# Side-chain replacements in a nanobody against a Nudix hydrolase domain

The starting design is a 113-residue nanobody (VHH) that sits against a Nudix hydrolase domain-containing protein from the Parcubacteria group.

Target sequence: MSLRHAAAIIIRDQKVLLIKRSDQEDSEPNKWCAPNETLKEGERPADGVVRGVKEELAMRFTIEKQLLDHAYQEHTTFVFVGTADGDIVPALDEVSEYGWFSYGDAKQLVFAYDYDKVIENLHTLGLIEN

Starting design: DVQLQASGGGSVQAGGSLRLSCVASQNISIFLTVGWYRQVPGSQRERVALIFGESTFYAGSVEGRFTISRDNAKNSIYLQMNNLKPEDSAVYYCRAFRRSVYWGQGTQVTVSS

A model of the two together, with the target as the first chain:
């Protein structure tokens, strides 16, 4: 049981990349979140987020800055903002849909794991806009 | 608390240049983001340019023409606006964020054809 996760905030043209969890997921199916990965035992969060983006989206994530940790129940997600290279190739057993969302469009989504709070923080920072 | 004073607006013909300045009452290096926004009457304020860490972000309509910068020694944030167009006419506001959002009072830019 891992309580540590890492998430990638990928910004392009004032929009953030969000993924929709597969209907086959055991937890929070069909809900939206940022790309994220459960950390392996002893794995540094920065390494885990790069690995997760590569495995789930086939992209190379380059970290610019770490944001405040995101808490959900007893889980902690280490949140990183950066850029990603490559075309999106989603791992379809985990990701059923993806898109680039403005703040206004993202507010209409149903989020897993309180990721709506992450979205609000991105807007307050000025990273995404309506 | 933090105060921001924006200046450098004015009237200019299309194709001209202006440089906006925003002076902060505190060291600007403490902010997580600093940026410039603009507003035309009847519209919402829109982001023009933002500095976050080593990254800069621009609205698509100004990319390649506007440059945001900062000078920590002068506690100042700048917006260099080149090749101005009539659609760039607006009130320009500087913005800074750390734990709260701080806005400057705005400076009018008017671009005539």
């Amino acid at each position: 049981m891992s309580l540590r996760h890492a998430a990638a905030i990928i910004i392009r043209d004032q929009k953030v990349l969000l993924i929709k969890r597969s209907d086959q997921e055991d937890s929070e199916p069909n809900k939206w979140c940022a790309p994220n990965e459960t950390l392996k035992e002893g794995e540094r969060p920065a390494d885990g987020v790069v690995r997760g983006v590569k495995e789930e989206l086939a992209m190379r994530f380059t970290i610019e800055k770490q944001l405040l940790d995101h808490a959900y129940q007893e889980h902690t997600t280490f949140v990183f903002v950066g850029t990603a290279d490559g075309d999106i190739v989603p791992a379809l057993d985990e990701v059923s849909e993806y898109g680039w969302f403005s703040y206004g469009d993202a507010k209409q989504l149903v989020f897993a794991y309180d990721y709506d709070k992450v979205i609000e923080n991105l807007h307050t920072l000025g990273l995404i806009e309506n | 608390d933090v105060q921001l004073q924006a200046s450098g607006g004015g009237s200019v013909q299309a194709g001209g240049s202006l440089r906006l300045s925003c002076v902060a009452s505190q060291n600007i290096s403490i902010f997580l983001t600093v940026g410039w926004y603009r507003q035309v009457p009847g519209s919402q304020r829109e982001r023009v340019a933002l500095i976050f860490g080593e990254s800069t972000f621009y609205a698509g309509s100004v990319e390649g023409r506007f440059t945001i910068s900062r000078d920590n020694a002068k506690n100042s944030i700048y917006l260099q606006m080149n090749n101005l167009k009539p659609e760039d006419s607006a009130v320009y506001y500087c913005r800074a964020f750390r734990r709260s959002v701080y806005w400057g009072q705005g400076t009018q830019v008017t671009v005539s054809s």

Numbering is sequential along each chain and follows no antibody scheme. The binder gathers around the end of a target helix, at Thr124 and Leu125, and the following loop, from Gly126 to Glu129. Binder residues Thr33 (CDR1), Arg47 (framework) and Arg95 (CDR3) hydrogen-bond to the backbone of this stretch, and framework Tyr37 bonds to target Glu129. CDR2 covers target Leu127 and extends to a strand surface bearing Glu64, Lys65 and Val81.

All structures and binding outcomes here are computed, and none is measured.

## 1. Aspartate in place of Ser55

In the starting design, the first incumbent, Ser55 of CDR2 rests against target Glu64. The aspartate form of the binder is predicted to grip the target less tightly and is set aside. No reliable pose emerges. The site may have little room for more than serine, and a negative charge beside Glu64 could add to the cost.

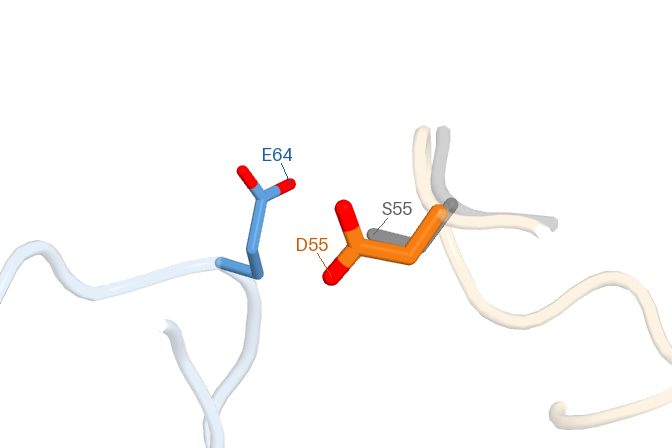
Aspartate in place of binder Ser55 near target Glu64, with the old side chain gray, the new one orange and the target blue. In every panel, a dashed line is a polar contact in that particular model; some don't hold up in repeat predictions, and the text doesn't count them.

## 2. Tyrosine in place of Leu50, alanine in place of Gly53

In CDR2, Leu50 lies on target Gly126 and Leu127, while Gly53 grazes target Glu64. The computed binding verdict for the pair is a worsening, so the incumbent stays. The variant's contacts are uncertain. A bulky ring may crowd the target loop, or alanine may restrict the CDR2 turn, but the two effects cannot be separated.

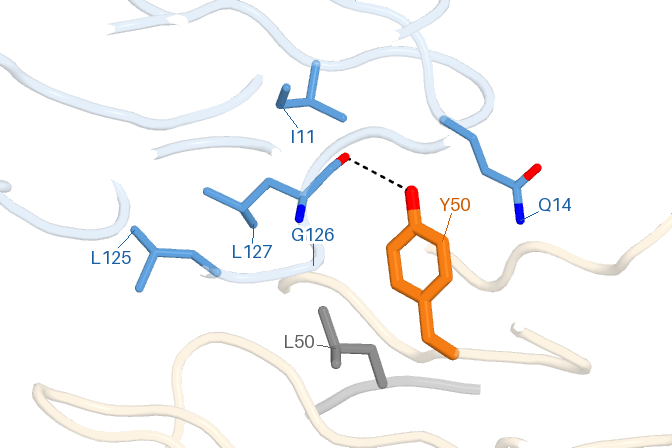
Tyrosine in place of binder Leu50, with target Leu125, Gly126 and Leu127.

## 3. Isoleucine in place of Thr33

Thr33 of CDR1 touches target Leu125 and hydrogen-bonds to its backbone. With isoleucine here, affinity is expected to decrease, and threonine is retained. The variant cannot be placed with confidence. Isoleucine is larger and has no hydroxyl, so loss of the hydrogen bond is a plausible cause.

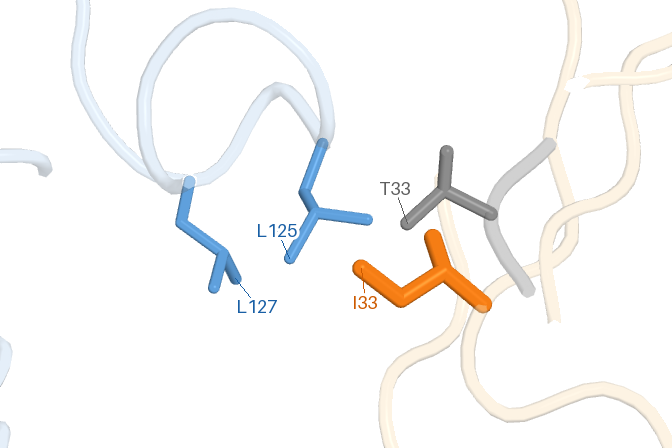
Isoleucine in place of binder Thr33, with target Leu125 and Leu127.

## 4. Valine in place of Phe52, isoleucine in place of Phe57

Phe52 of CDR2 spans target Lys65, Leu67, Val81 and Leu127, and binder Phe57 meets target Ile11 and Leu127. The double replacement is a predicted loss for binding and is dropped. It yields no dependable arrangement on the target. Both new side chains are hydrophobic, but being smaller and branched near the backbone, they may together cover this patch poorly.

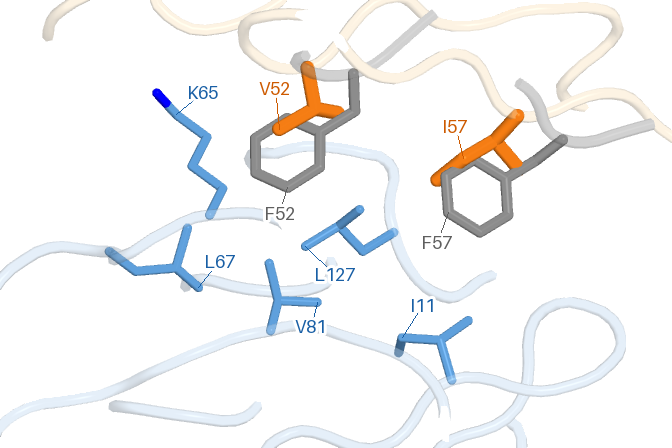
Valine and isoleucine in place of binder Phe52 and Phe57, with target Ile11, Lys65, Leu67, Val81 and Leu127.

## 5. Glutamine in place of Phe97

Phe97 of CDR3 leans on target Thr124 and Leu125 at the helix end. The glutamine form is modelled as holding the target less tightly, leaving the incumbent unchanged. Its contacts are unresolved, but a flexible, polar amide probably substitutes poorly for a flat ring against these side chains.

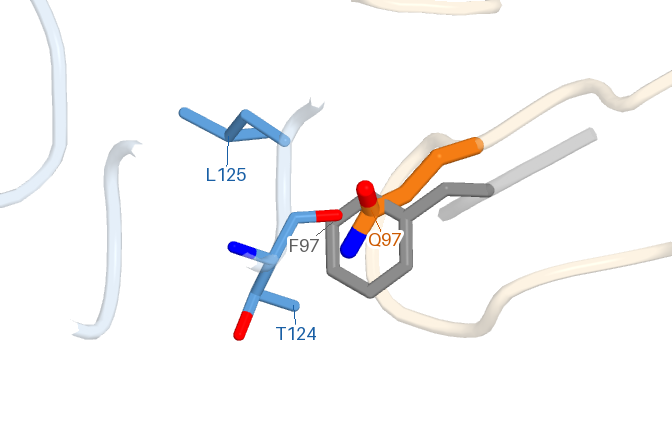
Glutamine in place of binder Phe97, with target Thr124 and Leu125.

## 6. Asparagine in place of Ser55

This variant puts a neutral amide where binder Ser55 meets target Glu64. The verdict on predicted binding is that it worsens, and serine stays. No trustworthy pose is found. Since asparagine and aspartate both fare worse, charge alone is an unlikely explanation, and serine's small size or hydroxyl may matter more.

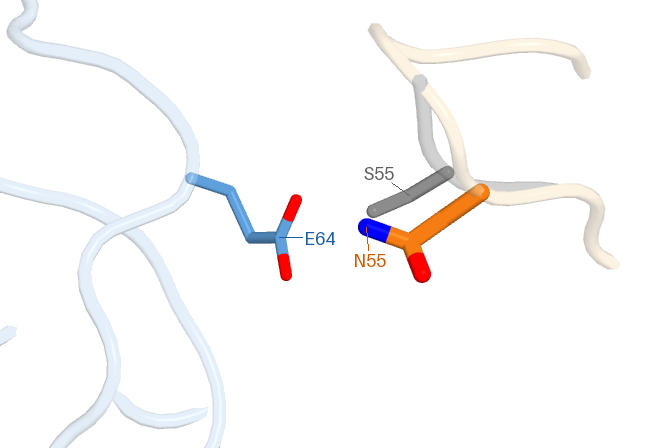
Asparagine in place of binder Ser55, with target Glu64.

## 7. Glutamate in place of Leu32

Leu32 of CDR1 makes a nonpolar contact with target Leu125. With glutamate here, affinity is expected to increase, and the variant becomes the incumbent. Glu32 still lies against Leu125, so the contacts do not explain the gain. Its methylene groups may preserve the packing while its carboxylate suits a partly exposed position.

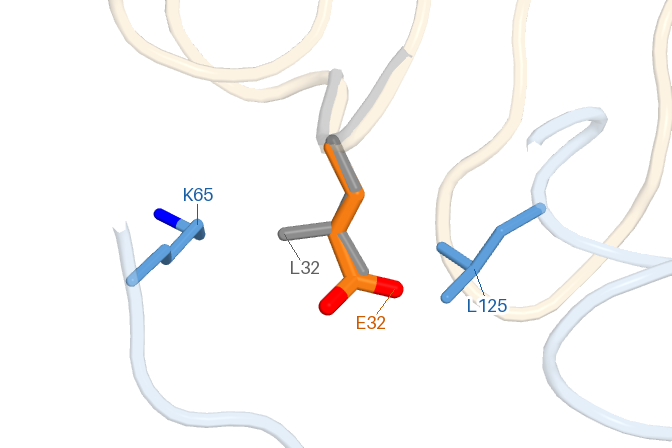
Glutamate in place of binder Leu32, with target Lys65 and Leu125.

## 8. Tyrosine in place of Glu32, glutamine in place of Phe57

The incumbent's Glu32 contacts target Leu125, and its Phe57 contacts target Leu127. Together the replacements are a large predicted loss for binding, and neither is kept. The complex is too uncertain for new contacts to be read. Giving up the charge at position 32, the ring at position 57, or both could be responsible.

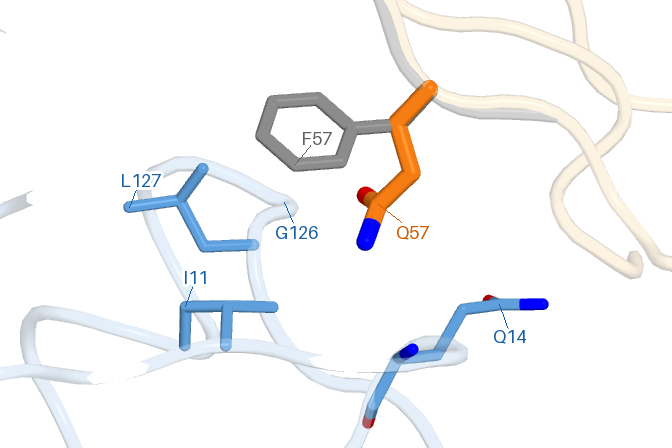
Glutamine in place of binder Phe57, overlaid on the earlier design's pose, with target Ile11, Gln14, Gly126 and Leu127.

## 9. Valine in place of Thr33

Binder Thr33 still touches target Leu125 and bonds to its backbone. The valine form is predicted to grip far less tightly and is discarded. It has no well-defined pose. Valine nearly matches threonine in shape, with a methyl where the hydroxyl was, so this result and the isoleucine result both point to a need for the hydrogen bond.

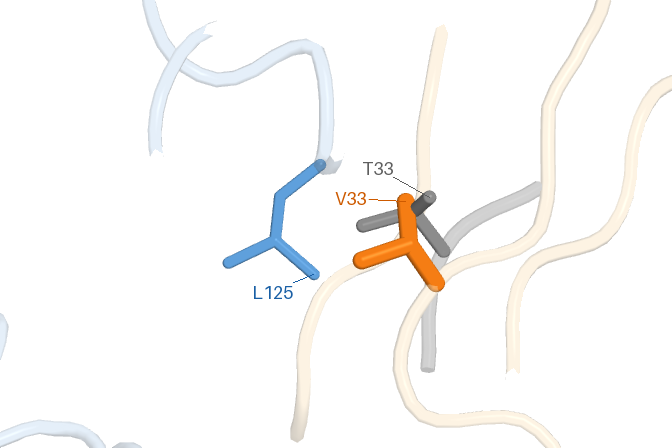
Valine in place of binder Thr33, with target Leu125.

## 10. Asparagine in place of Gly53, histidine in place of Ser55

In the incumbent, these two CDR2 residues only brush target Glu64. The computed verdict is much worse binding, so both remain. The variant settles into no convincing position. Larger side chains may crowd or reshape the turn, in line with the earlier Ser55 replacements, although the share of each is unknown.

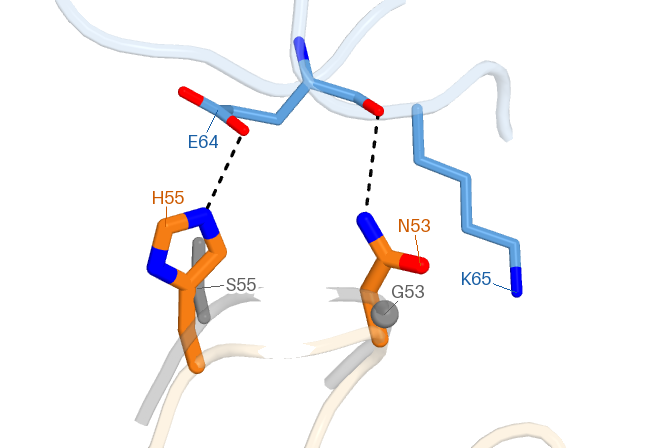
Asparagine and histidine in place of binder Gly53 and Ser55, with target Glu64 and Lys65.

## 11. Threonine in place of Ile28

Ile28 of CDR1 makes no consistent contact with the target. With threonine here, modelled affinity increases, and the replacement joins Glu32 in the incumbent. Thr28 has no lasting contact either, and the hydrogen bond from the backbone of binder Glu54 to target Glu64 disappears. The contacts therefore leave the gain unexplained, though an indirect effect on CDR1 shape is possible.

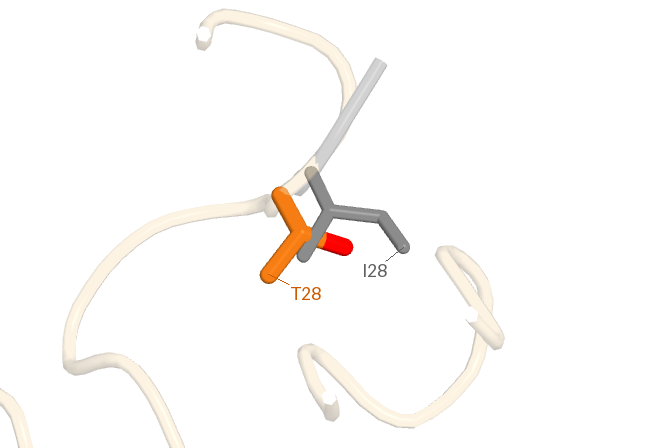
Threonine in place of binder Ile28, with no target residue near enough to be drawn.

## 12. Tyrosine in place of Phe52

Binder Phe52 sits among target Lys65, Leu67, Val81 and Leu127. The replacement is computed to be a large loss for binding and is not carried forward. Its contacts cannot be assigned reliably. The added hydroxyl may be too long for this largely nonpolar site, or may be buried without a hydrogen-bond partner.

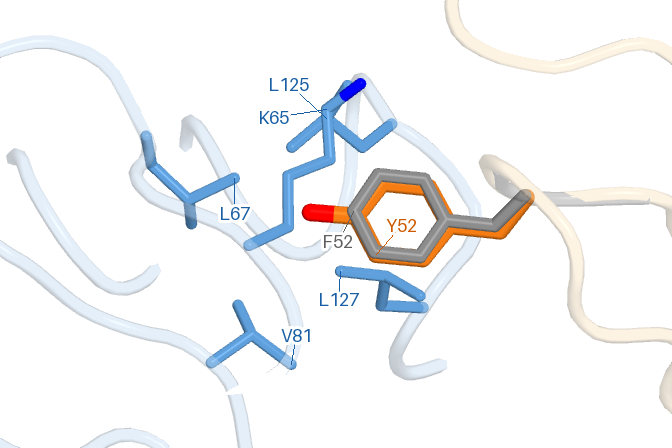
Tyrosine in place of binder Phe52, overlaid on the earlier design's pose, with target Lys65, Leu67, Val81 and Leu127.

## 13. Leucine in place of Phe52, tyrosine in place of Phe57

Binder Phe52 occupies the same nonpolar site, while Phe57 now only skims target Leu127. The doubly replaced form is predicted to grip more tightly and becomes the incumbent. Leu52 contacts target Lys65 and Leu127, and Tyr57 rests on Leu127 while hydrogen-bonding to target Glu64. Leucine plausibly supplies enough hydrophobic cover while tyrosine adds a polar anchor, but neither is tested alone.

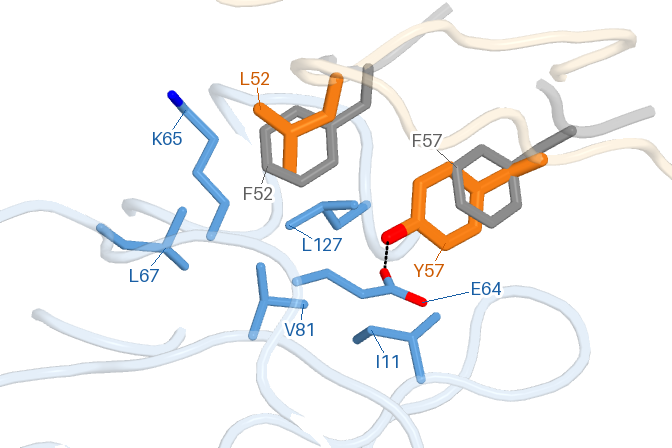
Leucine and tyrosine in place of binder Phe52 and Phe57, with target Glu64, Lys65, Leu67, Val81 and Leu127.

## 14. Threonine in place of Leu50, tyrosine in place of Ser55

Binder Leu50 covers target Gly126 and Leu127, and Ser55 now hydrogen-bonds to target Glu64. The predicted verdict is a sharp worsening of binding, and the incumbent stands. No credible pose results. Threonine may cover the loop too thinly, and tyrosine may be too large to reproduce serine's bond; either could account for the decline.

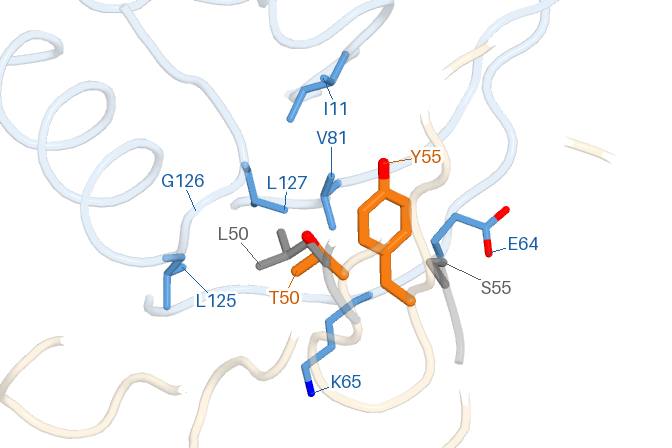
Threonine and tyrosine in place of binder Leu50 and Ser55, with target Glu64, Lys65, Gly126 and Leu127.

## 15. Tyrosine in place of Phe97, isoleucine in place of Val101

In CDR3, Phe97 lies against target Thr124 and Leu125, and Val101 has only a glancing contact with Thr124. With both replacements, affinity is expected to rise, and both enter the incumbent. Tyr97 and Ile101 keep their predecessors' contacts, which leaves the gain unexplained. A subtly better fit is possible, but it cannot be credited to either residue.

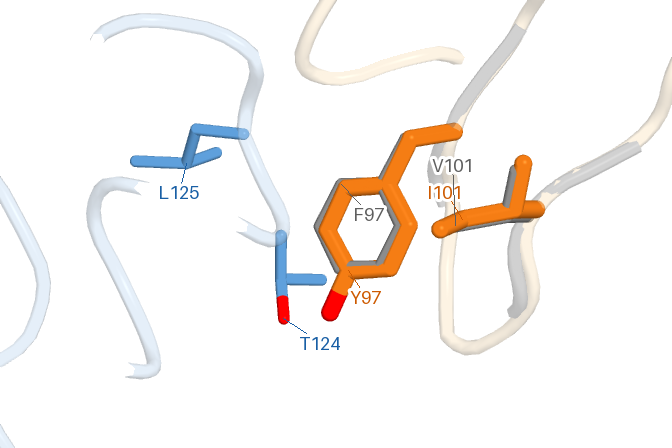
Tyrosine and isoleucine in place of binder Phe97 and Val101, with target Thr124 and Leu125.

## 16. Tryptophan in place of Tyr97

Binder Tyr97 presses against target Thr124 and Leu125. Tryptophan is a large predicted loss for binding, so tyrosine stays. The variant's placement is uncertain. Its fused rings may be too bulky for the helix end, which, taken with the glutamine result, suggests a preference for a single aromatic ring.

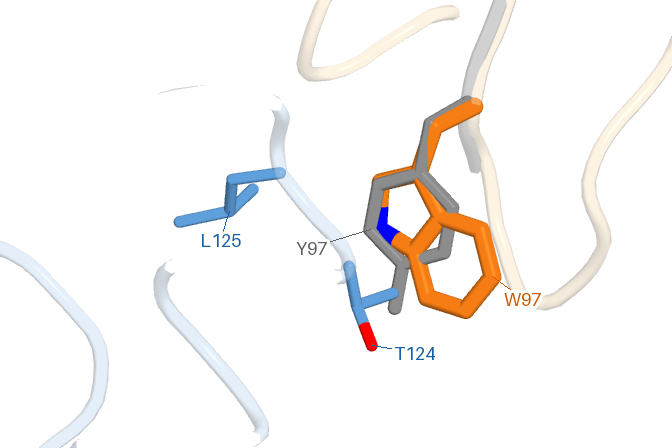
Tryptophan in place of binder Tyr97, with target Thr124 and Leu125.

## The final design and what the target wants

Variant 15 is the best design overall, with a confidently modelled interface and far better predicted binding than the start. It carries Thr28, Glu32, Leu52, Tyr57, Tyr97 and Ile101.

Final design: DVQLQASGGGSVQAGGSLRLSCVASQNTSIFETVGWYRQVPGSQRERVALILGESTYYAGSVEGRFTISRDNAKNSIYLQMNNLKPEDSAVYYCRAYRRSIYWGQGTQVTVSS

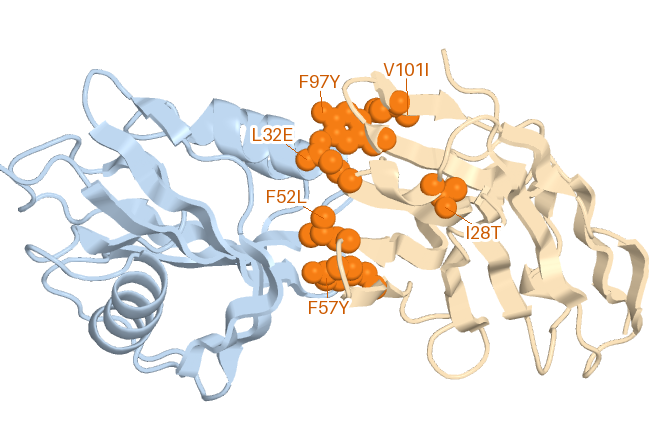
The whole final complex, with the target pale blue, the binder pale orange and side chains that differ from the start as orange spheres.

The predictions favor a binder that hydrogen-bonds to the target backbone from Thr124 to Leu127. Binder Thr33, Arg47 and Arg95 do this, while Tyr37 engages target Glu129. Of these four, only Thr33 is varied, and it appears to need its hydroxyl. Beside target Thr124 and Leu125, the favored binder residues are glutamate at position 32 and a single aromatic ring at 97, with the best design pairing Tyr97 with Ile101. Binder Thr28 is also favored, for no reason evident in the contacts.

In CDR2, the predictions favor nonpolar cover for target Leu127 from binder Leu50 and Leu52, the latter also reaching target Lys65 and Leu67 in the final model. Leu52 is supported only in combination with Tyr57, which joins Ser55 in offering a hydroxyl to target Glu64.

The predictions disfavor purely hydrophobic side chains at binder position 33, tyrosine at 52, larger residues at 55, and glutamine or tryptophan at 97. Replacing Leu50 or Gly53, or removing the ring at 57, also accompanies weaker predicted binding, although that evidence comes only from paired replacements.